Side-chain changes in a minibinder against a YbjN domain-containing protein

The target is a YbjN domain-containing protein from Xanthomonadaceae.

Target sequence: MSLAMLLTALLLPPPPAPPEPPAPGDVVPALLAEAGIGYEVDGDGDYRVVFSWAQESRTQMVFVSGHTEDVAGRRIREVFSPAAQLEEALDADTANALLRDSQTRKLGAWELAGDVLYYVIKLPEPLDAPLLELALSIAAETADDREIVFSGELDAL

Starting binder sequence: MRFEKNGKAKFKFRPETGYVIAASEEDAKEFFKEFDKYLEENVPPLQEGMTLKEFKKYLKDPKNEKEYVKIFEEFGKVYEEKLKNQ

The predicted pose of the binder on its target:
């Protein structure tokens, strides 16, 4: 490595670490197995599940975060489902409608992460299998509801 | 209703709603293909010329709930037997 390449490496921040897989022995696989729900671990290290409706032949992805975050000594697990890939910022009327809809919900809220709109449920651990399945169902069904977000189809996500 | 292959959960099917929960889109599409085939082969309105699209619209009407839950339950039993024989 040349001296110039070495000096350049010292001036740049290190790249962000790649996402890590879930810890061995994480509780989520056992809870999903107890619920009879199959899943795959995705490239971001999250558990991915697919919901679909036999009479409609369309699918909606929903995820359980592979890692928790600590809030005051309590682990928080996220369950989330993408609703739309945005090509531009939401207009104010749509953003307000999403906020008003979130206010009506008992579990979760709409969130914008980068240019993707998600429905996100944040659960303090411990979890049980019925609660996890309920959260997956709510997130998938809510994210699949196209009337709140747009007048068109959103299944392309 | 739970469906397994090689000891791993493949589908969870709720006949009361028509929900399918799968590990992947490929598994969900396999379920749809088998369900559509079952409907075409075993449901009299489809055998008498109604299109699959028309029948699925009929299935979504809450007035027909008792009938479509029965159809979903019968399919679940047939598909479970099919998987055991593979």
């Amino acid at each position: 490595m040349s001296l110039a390449m070495l000096l350049t490496a010292l001036l740049l921040p290190p790249p962000p670490a790649p996402p890590e897989p879930p810890a061995p022995g994480d509780v989520v696989p056992a809870l999903l197995a107890e619920a009879g729900i199959g899943y795959e671990v995705d490239g971001d290290g999250d558990y991915r599940v697919v919901f679909s409706w036999a009479q409609e032949s369309r699918t909606q992805m929903v995820f359980v975060s592979g890692h928790t975050e600590d809030v005051a000594g309590r682990r928080i697990r996220e369950v989330f489902s993408p609703a739309a890939q945005l090509e531009e910022a939401l207009d104010a009327d749509t953003a307000n409608a999403l906020l008003r809809d979130s206010q009506t919900r008992k579990l979760g809220a709409w969130e914008l992460a980068g240019d993707v709109l998600y429905y996100v449920i944040k659960l303090p651990e411990p979890l049980d299998a019925p609660l996890l399945e309920l959260a997956l169902s709510i997130a998938a069904e809510t994210a699949d509801d196209r009337e709140i977000v747009f007048s068109g189809e959103l299944d392309a996500l | 209703m739970r469906f397994e292959k090689n000891g791993k959960a493949k589908f969870k099917f709720r006949p009361e709603t028509g929900y399918v929960i799968a590990a992947s889109e490929e598994d969900a599409k396999e379920f749809f293909k088998e369900f559509d085939k079952y409907l075409e082969e075993n449901v009299p309105p489809l055998q008498e010329g109604m299109t699959l699209k028309e029948f699925k619209k009929y299935l979504k009407d809450p007035k027909n709930e008792k009938e479509y839950v029965k159809i979903f339950e019968e399919f679940g039993k047939v598909y479970e037997e099919k998987l055991k024989n593979q």

However plausible they look, the structures and binding effects described here are computed predictions, not measurements.

1. Changing Y to R at position 19 of the binder is predicted to be beneficial. In the binder's third strand, Y19 lies against target W53 and hydrogen-bonds to target E141. Arginine keeps the W53 contact and trades E141 for target F51, a hydrogen bond to S137 and a salt bridge with E133, while binder R14 loses its own bridge to E133. A long side chain with a charged tip probably suits this mix of aromatic and acidic groups. The variant becomes the running best.

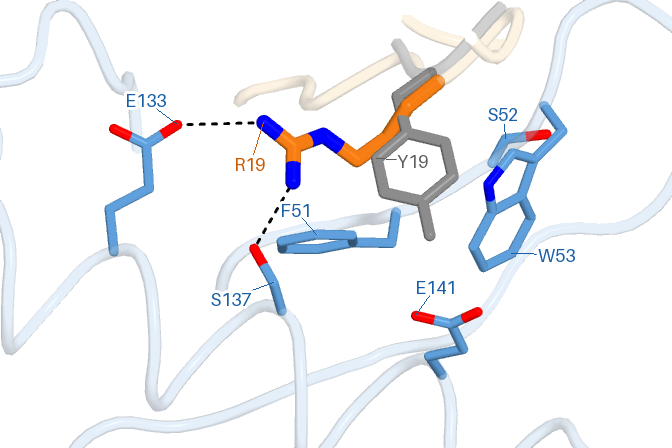
Y to R at position 19, with the old side chain gray, the new one orange, and target residues including F51, W53, E133 and S137 blue. These views use one predicted model apiece and draw its polar contacts as dashes; the text follows the consensus of the predictions, so the two can differ.

2. With F to Y at position 35, computed binding falls far below that of the running best. F35, in the binder's first helix, rests against target loop residue A54, whereas the variant has no reliable bound arrangement. The added hydroxyl may lack room or a polar partner, and F35 stays.

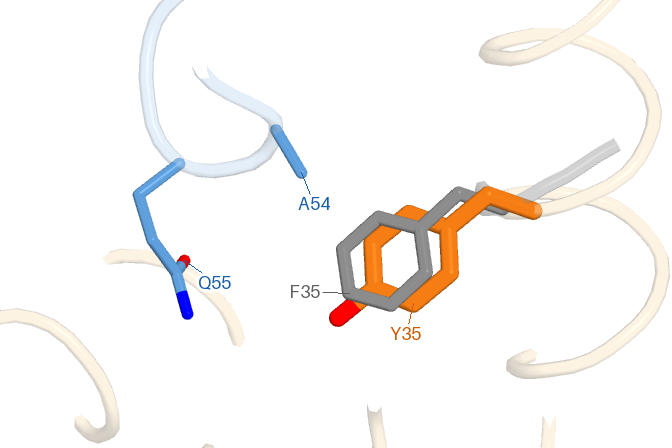
F to Y at position 35, beside target A54 and Q55.

3. The change of F to Y at position 31 is predicted to be strongly deleterious. In the running best, this first-helix ring also touches target A54. With tyrosine the binder cannot be placed with confidence, which suggests that both positions favor a wholly nonpolar ring.

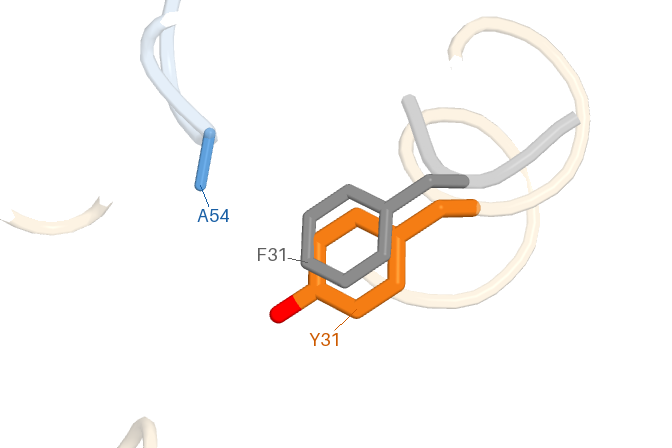
F to Y at position 31, beside target A54.

4. Combining G to I at position 18 with V to T at position 20 is predicted to be severely damaging. Both original residues sit in the third strand and form backbone hydrogen bonds, G18 with target A54 and V20 with target S52. No dependable complex emerges for the variant. Isoleucine may crowd this close pairing and threonine adds polarity, but their effects cannot be separated.

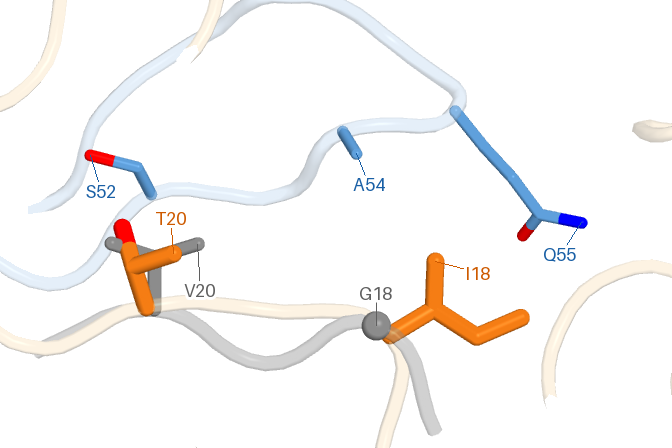
G to I at position 18 and V to T at position 20, with target S52, A54 and Q55.

5. V to I at position 20, together with K to N at position 60, sends computed binding sharply down. V20 pairs with target S52, and K60, in the third helix, lies along target Q55 and E56. The variant's placement is uncertain, so either extra bulk in the strand or the loss of a positive charge near E56 could be responsible.

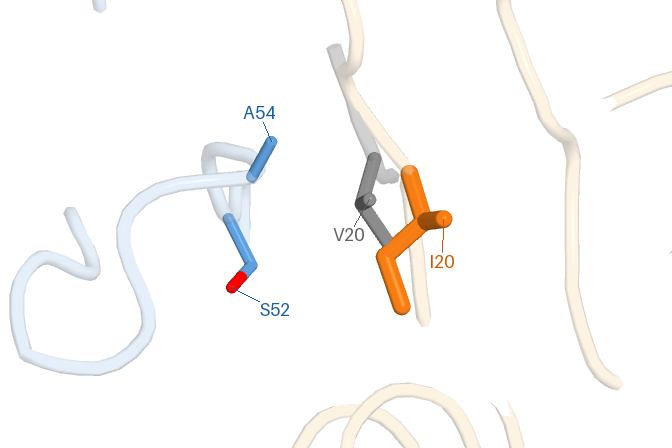
V to I at position 20, with target S52 and A54.

6. Changing K to Y at position 12 is predicted to be highly deleterious. From the second strand, K12 hydrogen-bonds to the backbone of target A35 and forms a salt bridge with target E133. Tyrosine cannot supply that charge, which may be why the variant has no well-defined binding mode.

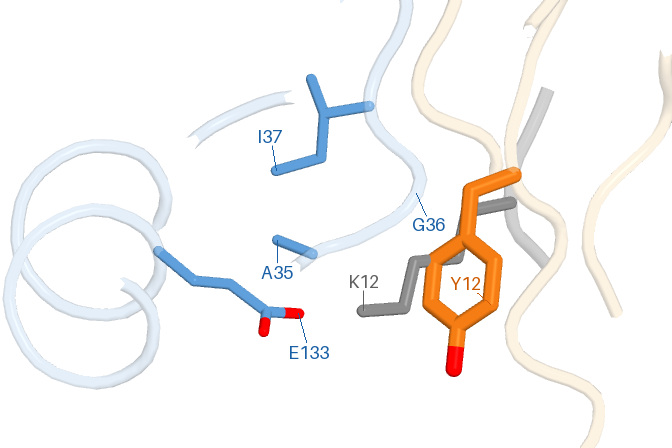
K to Y at position 12, near target A35, G36, I37 and E133.

7. For A to N at position 9, computed binding drops steeply. A9, in the second strand, only grazes target G36, I37 and G38, and the variant yields no trustworthy contacts. This loop has no polar side chains, so an amide may shed its water for little return.

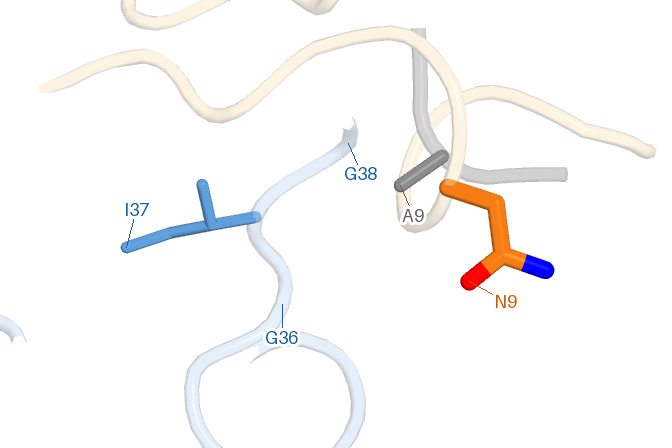
A to N at position 9, facing target G36, I37 and G38.

8. The pair A to G at position 22 and S to T at position 24 is predicted to be deleterious. At the end of the third strand, glycine preserves the backbone hydrogen bond to target V50. In the following loop, threonine loses the faint contacts of serine with target E40 and V50. Farther away, binder R19 lets go of target F51, E133 and S137. New contacts, including a restored bridge from binder R14 to target E133, apparently do not compensate. Glycine may loosen the strand, although neither change is tested alone, and neither is kept.

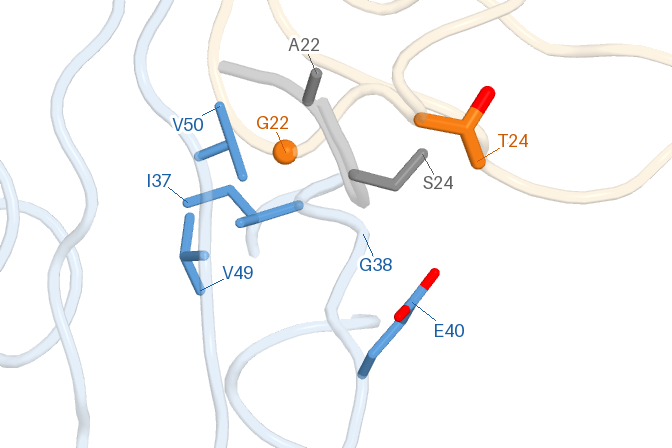
A to G at position 22 and S to T at position 24, near target E40, V49 and V50.

9. A to S at position 9 is predicted to be very damaging. The light touch of alanine on target G36 to G38 gives way to an unresolved complex. Since serine is scarcely larger, polarity is a likelier cause than size, in keeping with the asparagine result.

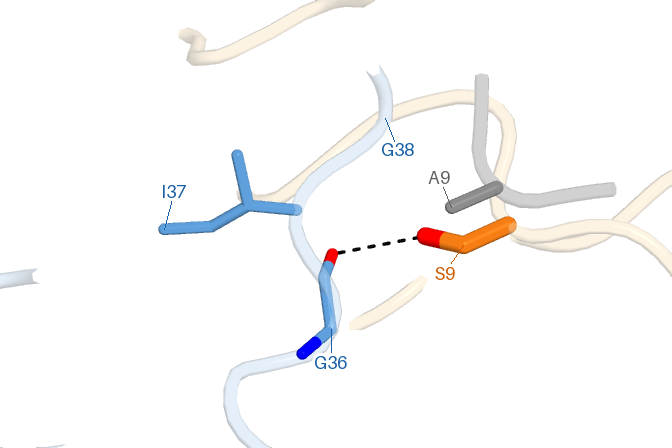
A to S at position 9, facing target G36, I37 and G38.

10. When G to A at position 18 accompanies K to A at position 60, computed binding goes far down. No convincing fit replaces the contacts of G18 with target A54 and of K60 with target Q55 and E56. Even a methyl group may crowd position 18, but removing the lysine could equally explain the result.

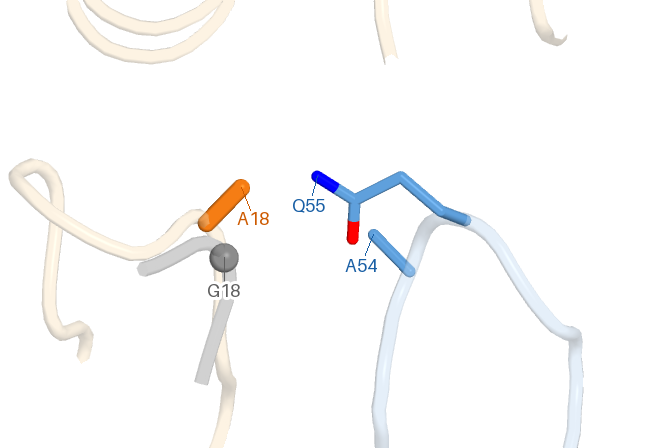
G to A at position 18, beside target A54 and Q55.

11. A variant with A to E at position 23 is predicted to be strongly deleterious. A23, in the loop after the third strand, nestles against target G38 and Y39, while the variant cannot be positioned reliably. Glutamate may be too large here, or be repelled by nearby target E40.

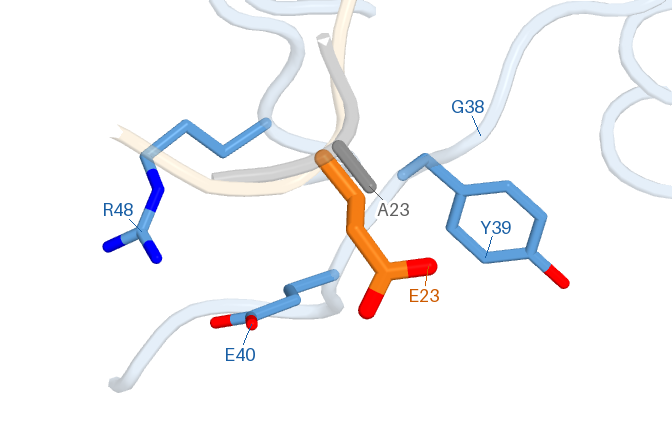
A to E at position 23, with target G38, Y39, E40 and R48.

12. Making A to M at position 23 along with A to I at position 28 greatly lowers computed binding. A23 meets target G38 and Y39, and A28, in the first helix, brushes target V50 and T59. The variant has no clear docking position, perhaps because one or both sites lack space for a larger side chain.

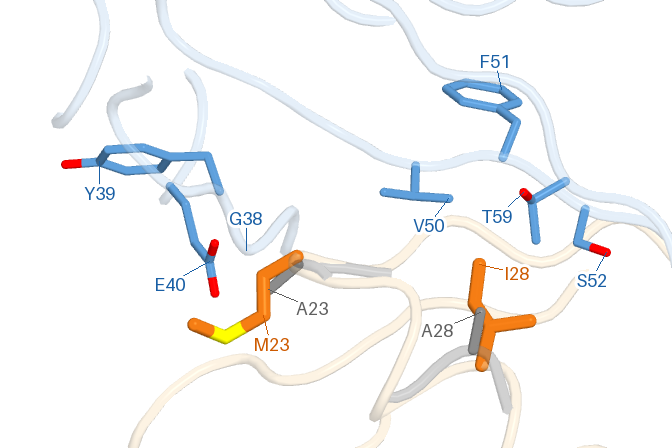
A to M at position 23 and A to I at position 28, near target G38, Y39, V50 and T59.

13. V to R at position 20 is predicted to be severely damaging. Valine bonds to target S52 through its backbone, and the variant gives no credible complex, so the contacts alone do not explain the loss. A compact, strand-favoring side chain may help hold the pairing in place.

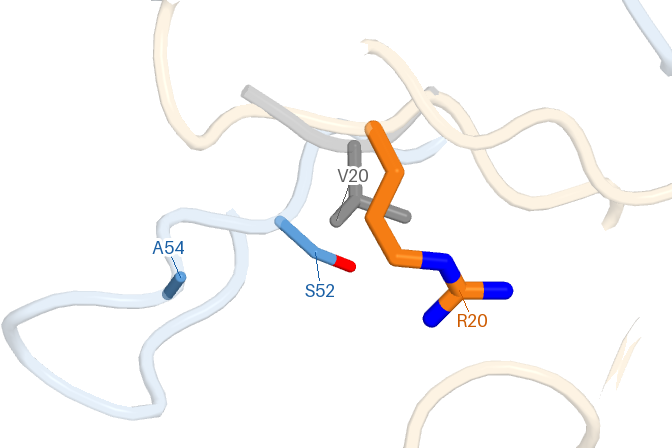
V to R at position 20, with target S52 and A54.

14. After K to E at position 56, computed binding is much lower. K56, in the third helix, only skims target A54, Q55 and S57, which hardly accounts for the loss of a defined complex. The reversed charge may be repelled by neighboring target E56.

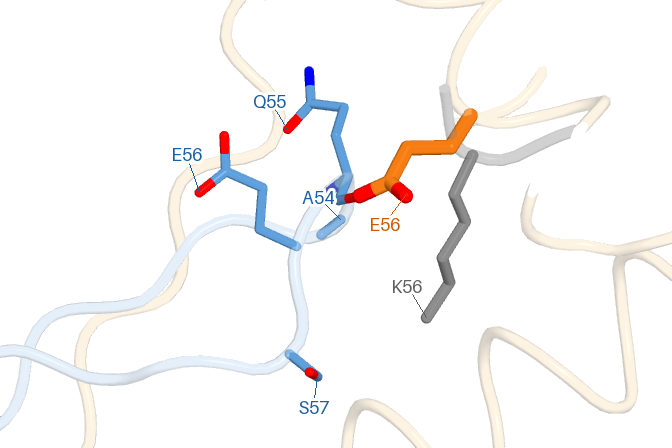
K to E at binder position 56, near target A54, Q55, E56 and S57.

15. Together, K to I at position 12 and A to P at position 28 are predicted to be highly deleterious. Isoleucine cannot reproduce the polar bonds of K12 to target A35 and E133, and proline may distort the first helix near target V50 and T59. Either could explain why the binder finds no settled position. The running best still carries only the change at position 19.

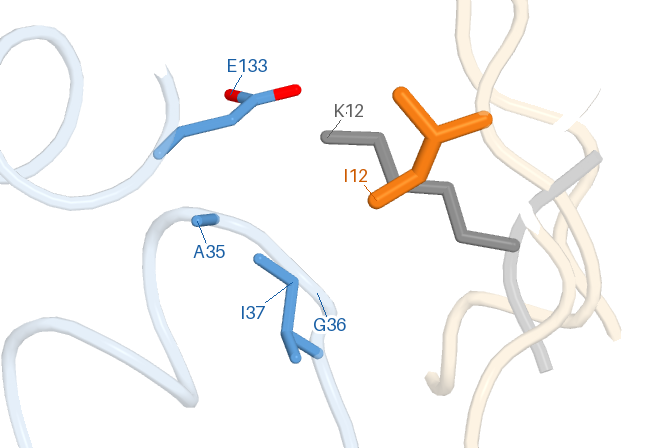
K to I at position 12, near target A35, G36, I37 and E133.

16. Changing F to Q at position 32 is predicted to be strongly advantageous. In the running best, this first-helix ring lies against the polar target residues S52, S57 and T59. Glutamine instead hydrogen-bonds to the backbone of target A54, and probably suits these surroundings better. Binder K60 also gains a salt bridge with target E56 and binder E25 meets target V50, though binder A23 parts from target Y39. This variant, with R19 and Q32, becomes the running best.

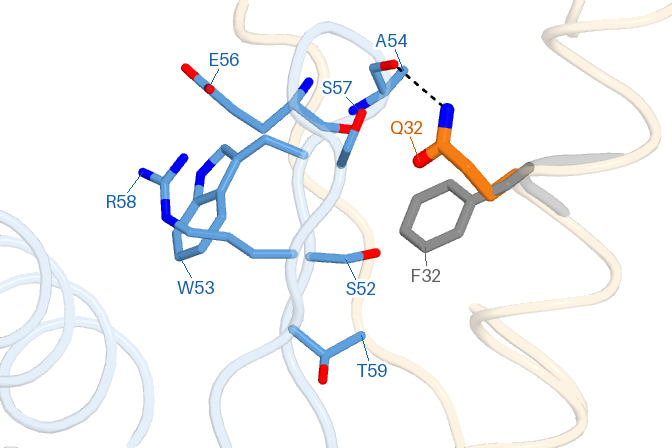
F to Q at position 32, among target S52, A54, S57 and T59.

17. With R to I at position 2 and A to L at position 9, computed binding goes up. In the first strand, isoleucine keeps the contact with target G36 but gives up a hydrogen bond to the backbone of target E34. Leucine fits against target G36, I37 and G38, which alanine hardly reaches. Binder I21, S24 and F31 gain contacts with target V49, E40 and A54, respectively. Fuller nonpolar coverage of the loop is a plausible cause, but neither change can be credited alone. Both are kept.

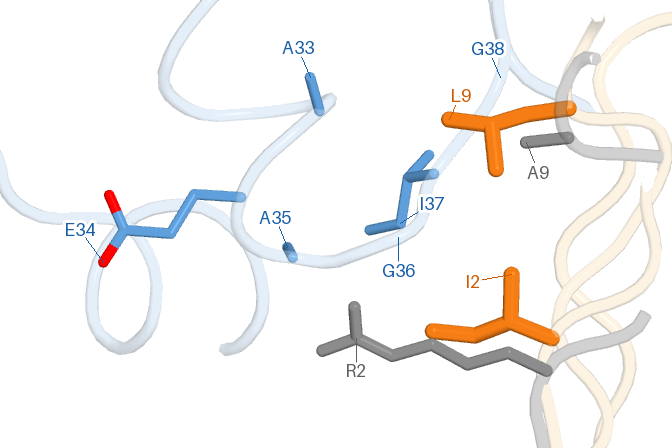
R to I at position 2 and A to L at position 9, along target E34, G36, I37 and G38.

The best design overall carries I2, L9, R19 and Q32. Its modelled interface is confident, and its predicted binding is far better than that of the starting binder.

Final binder sequence: MIFEKNGKLKFKFRPETGRVIAASEEDAKEFQKEFDKYLEENVPPLQEGMTLKEFKKYLKDPKNEKEYVKIFEEFGKVYEEKLKNQ

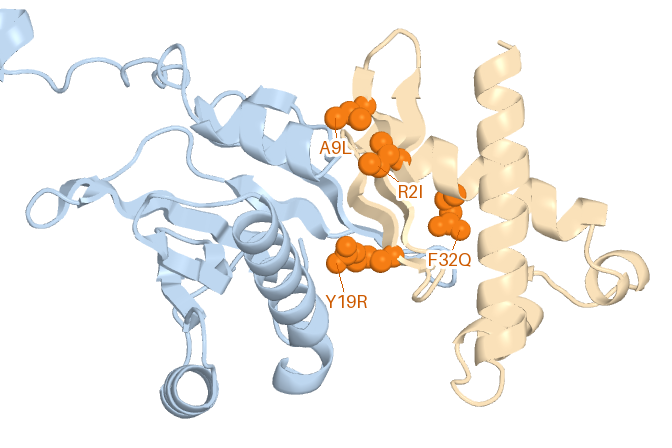
The whole final complex, with the target pale blue, the binder pale orange and the side chains that differ from the start as orange spheres.

Against this target, the predictions favor a binder strand whose G18, V20 and A22 pair with the backbone of target A54, S52 and V50, with nonpolar I21 against target I37, V49 and F51. They favor long, positive side chains at binder positions 12 and 19 for target E133, and lysines at 56 and 60 beside the loop bearing target E56. Around target A54, the preferred binder residues are phenylalanines at 31 and 35 and a hydrogen-bonding glutamine at 32. Aliphatic residues at 2 and 9, tested only as a pair, suit the target's G36 to G38 loop.

The predictions disfavor polar residues at binder position 9, tyrosine at 12, 31 or 35, arginine at 20, and glutamate at 23 or 56. Less certainly, because the evidence comes from combined changes, they also favor keeping glycine at 18 and alanine at 22 and 28.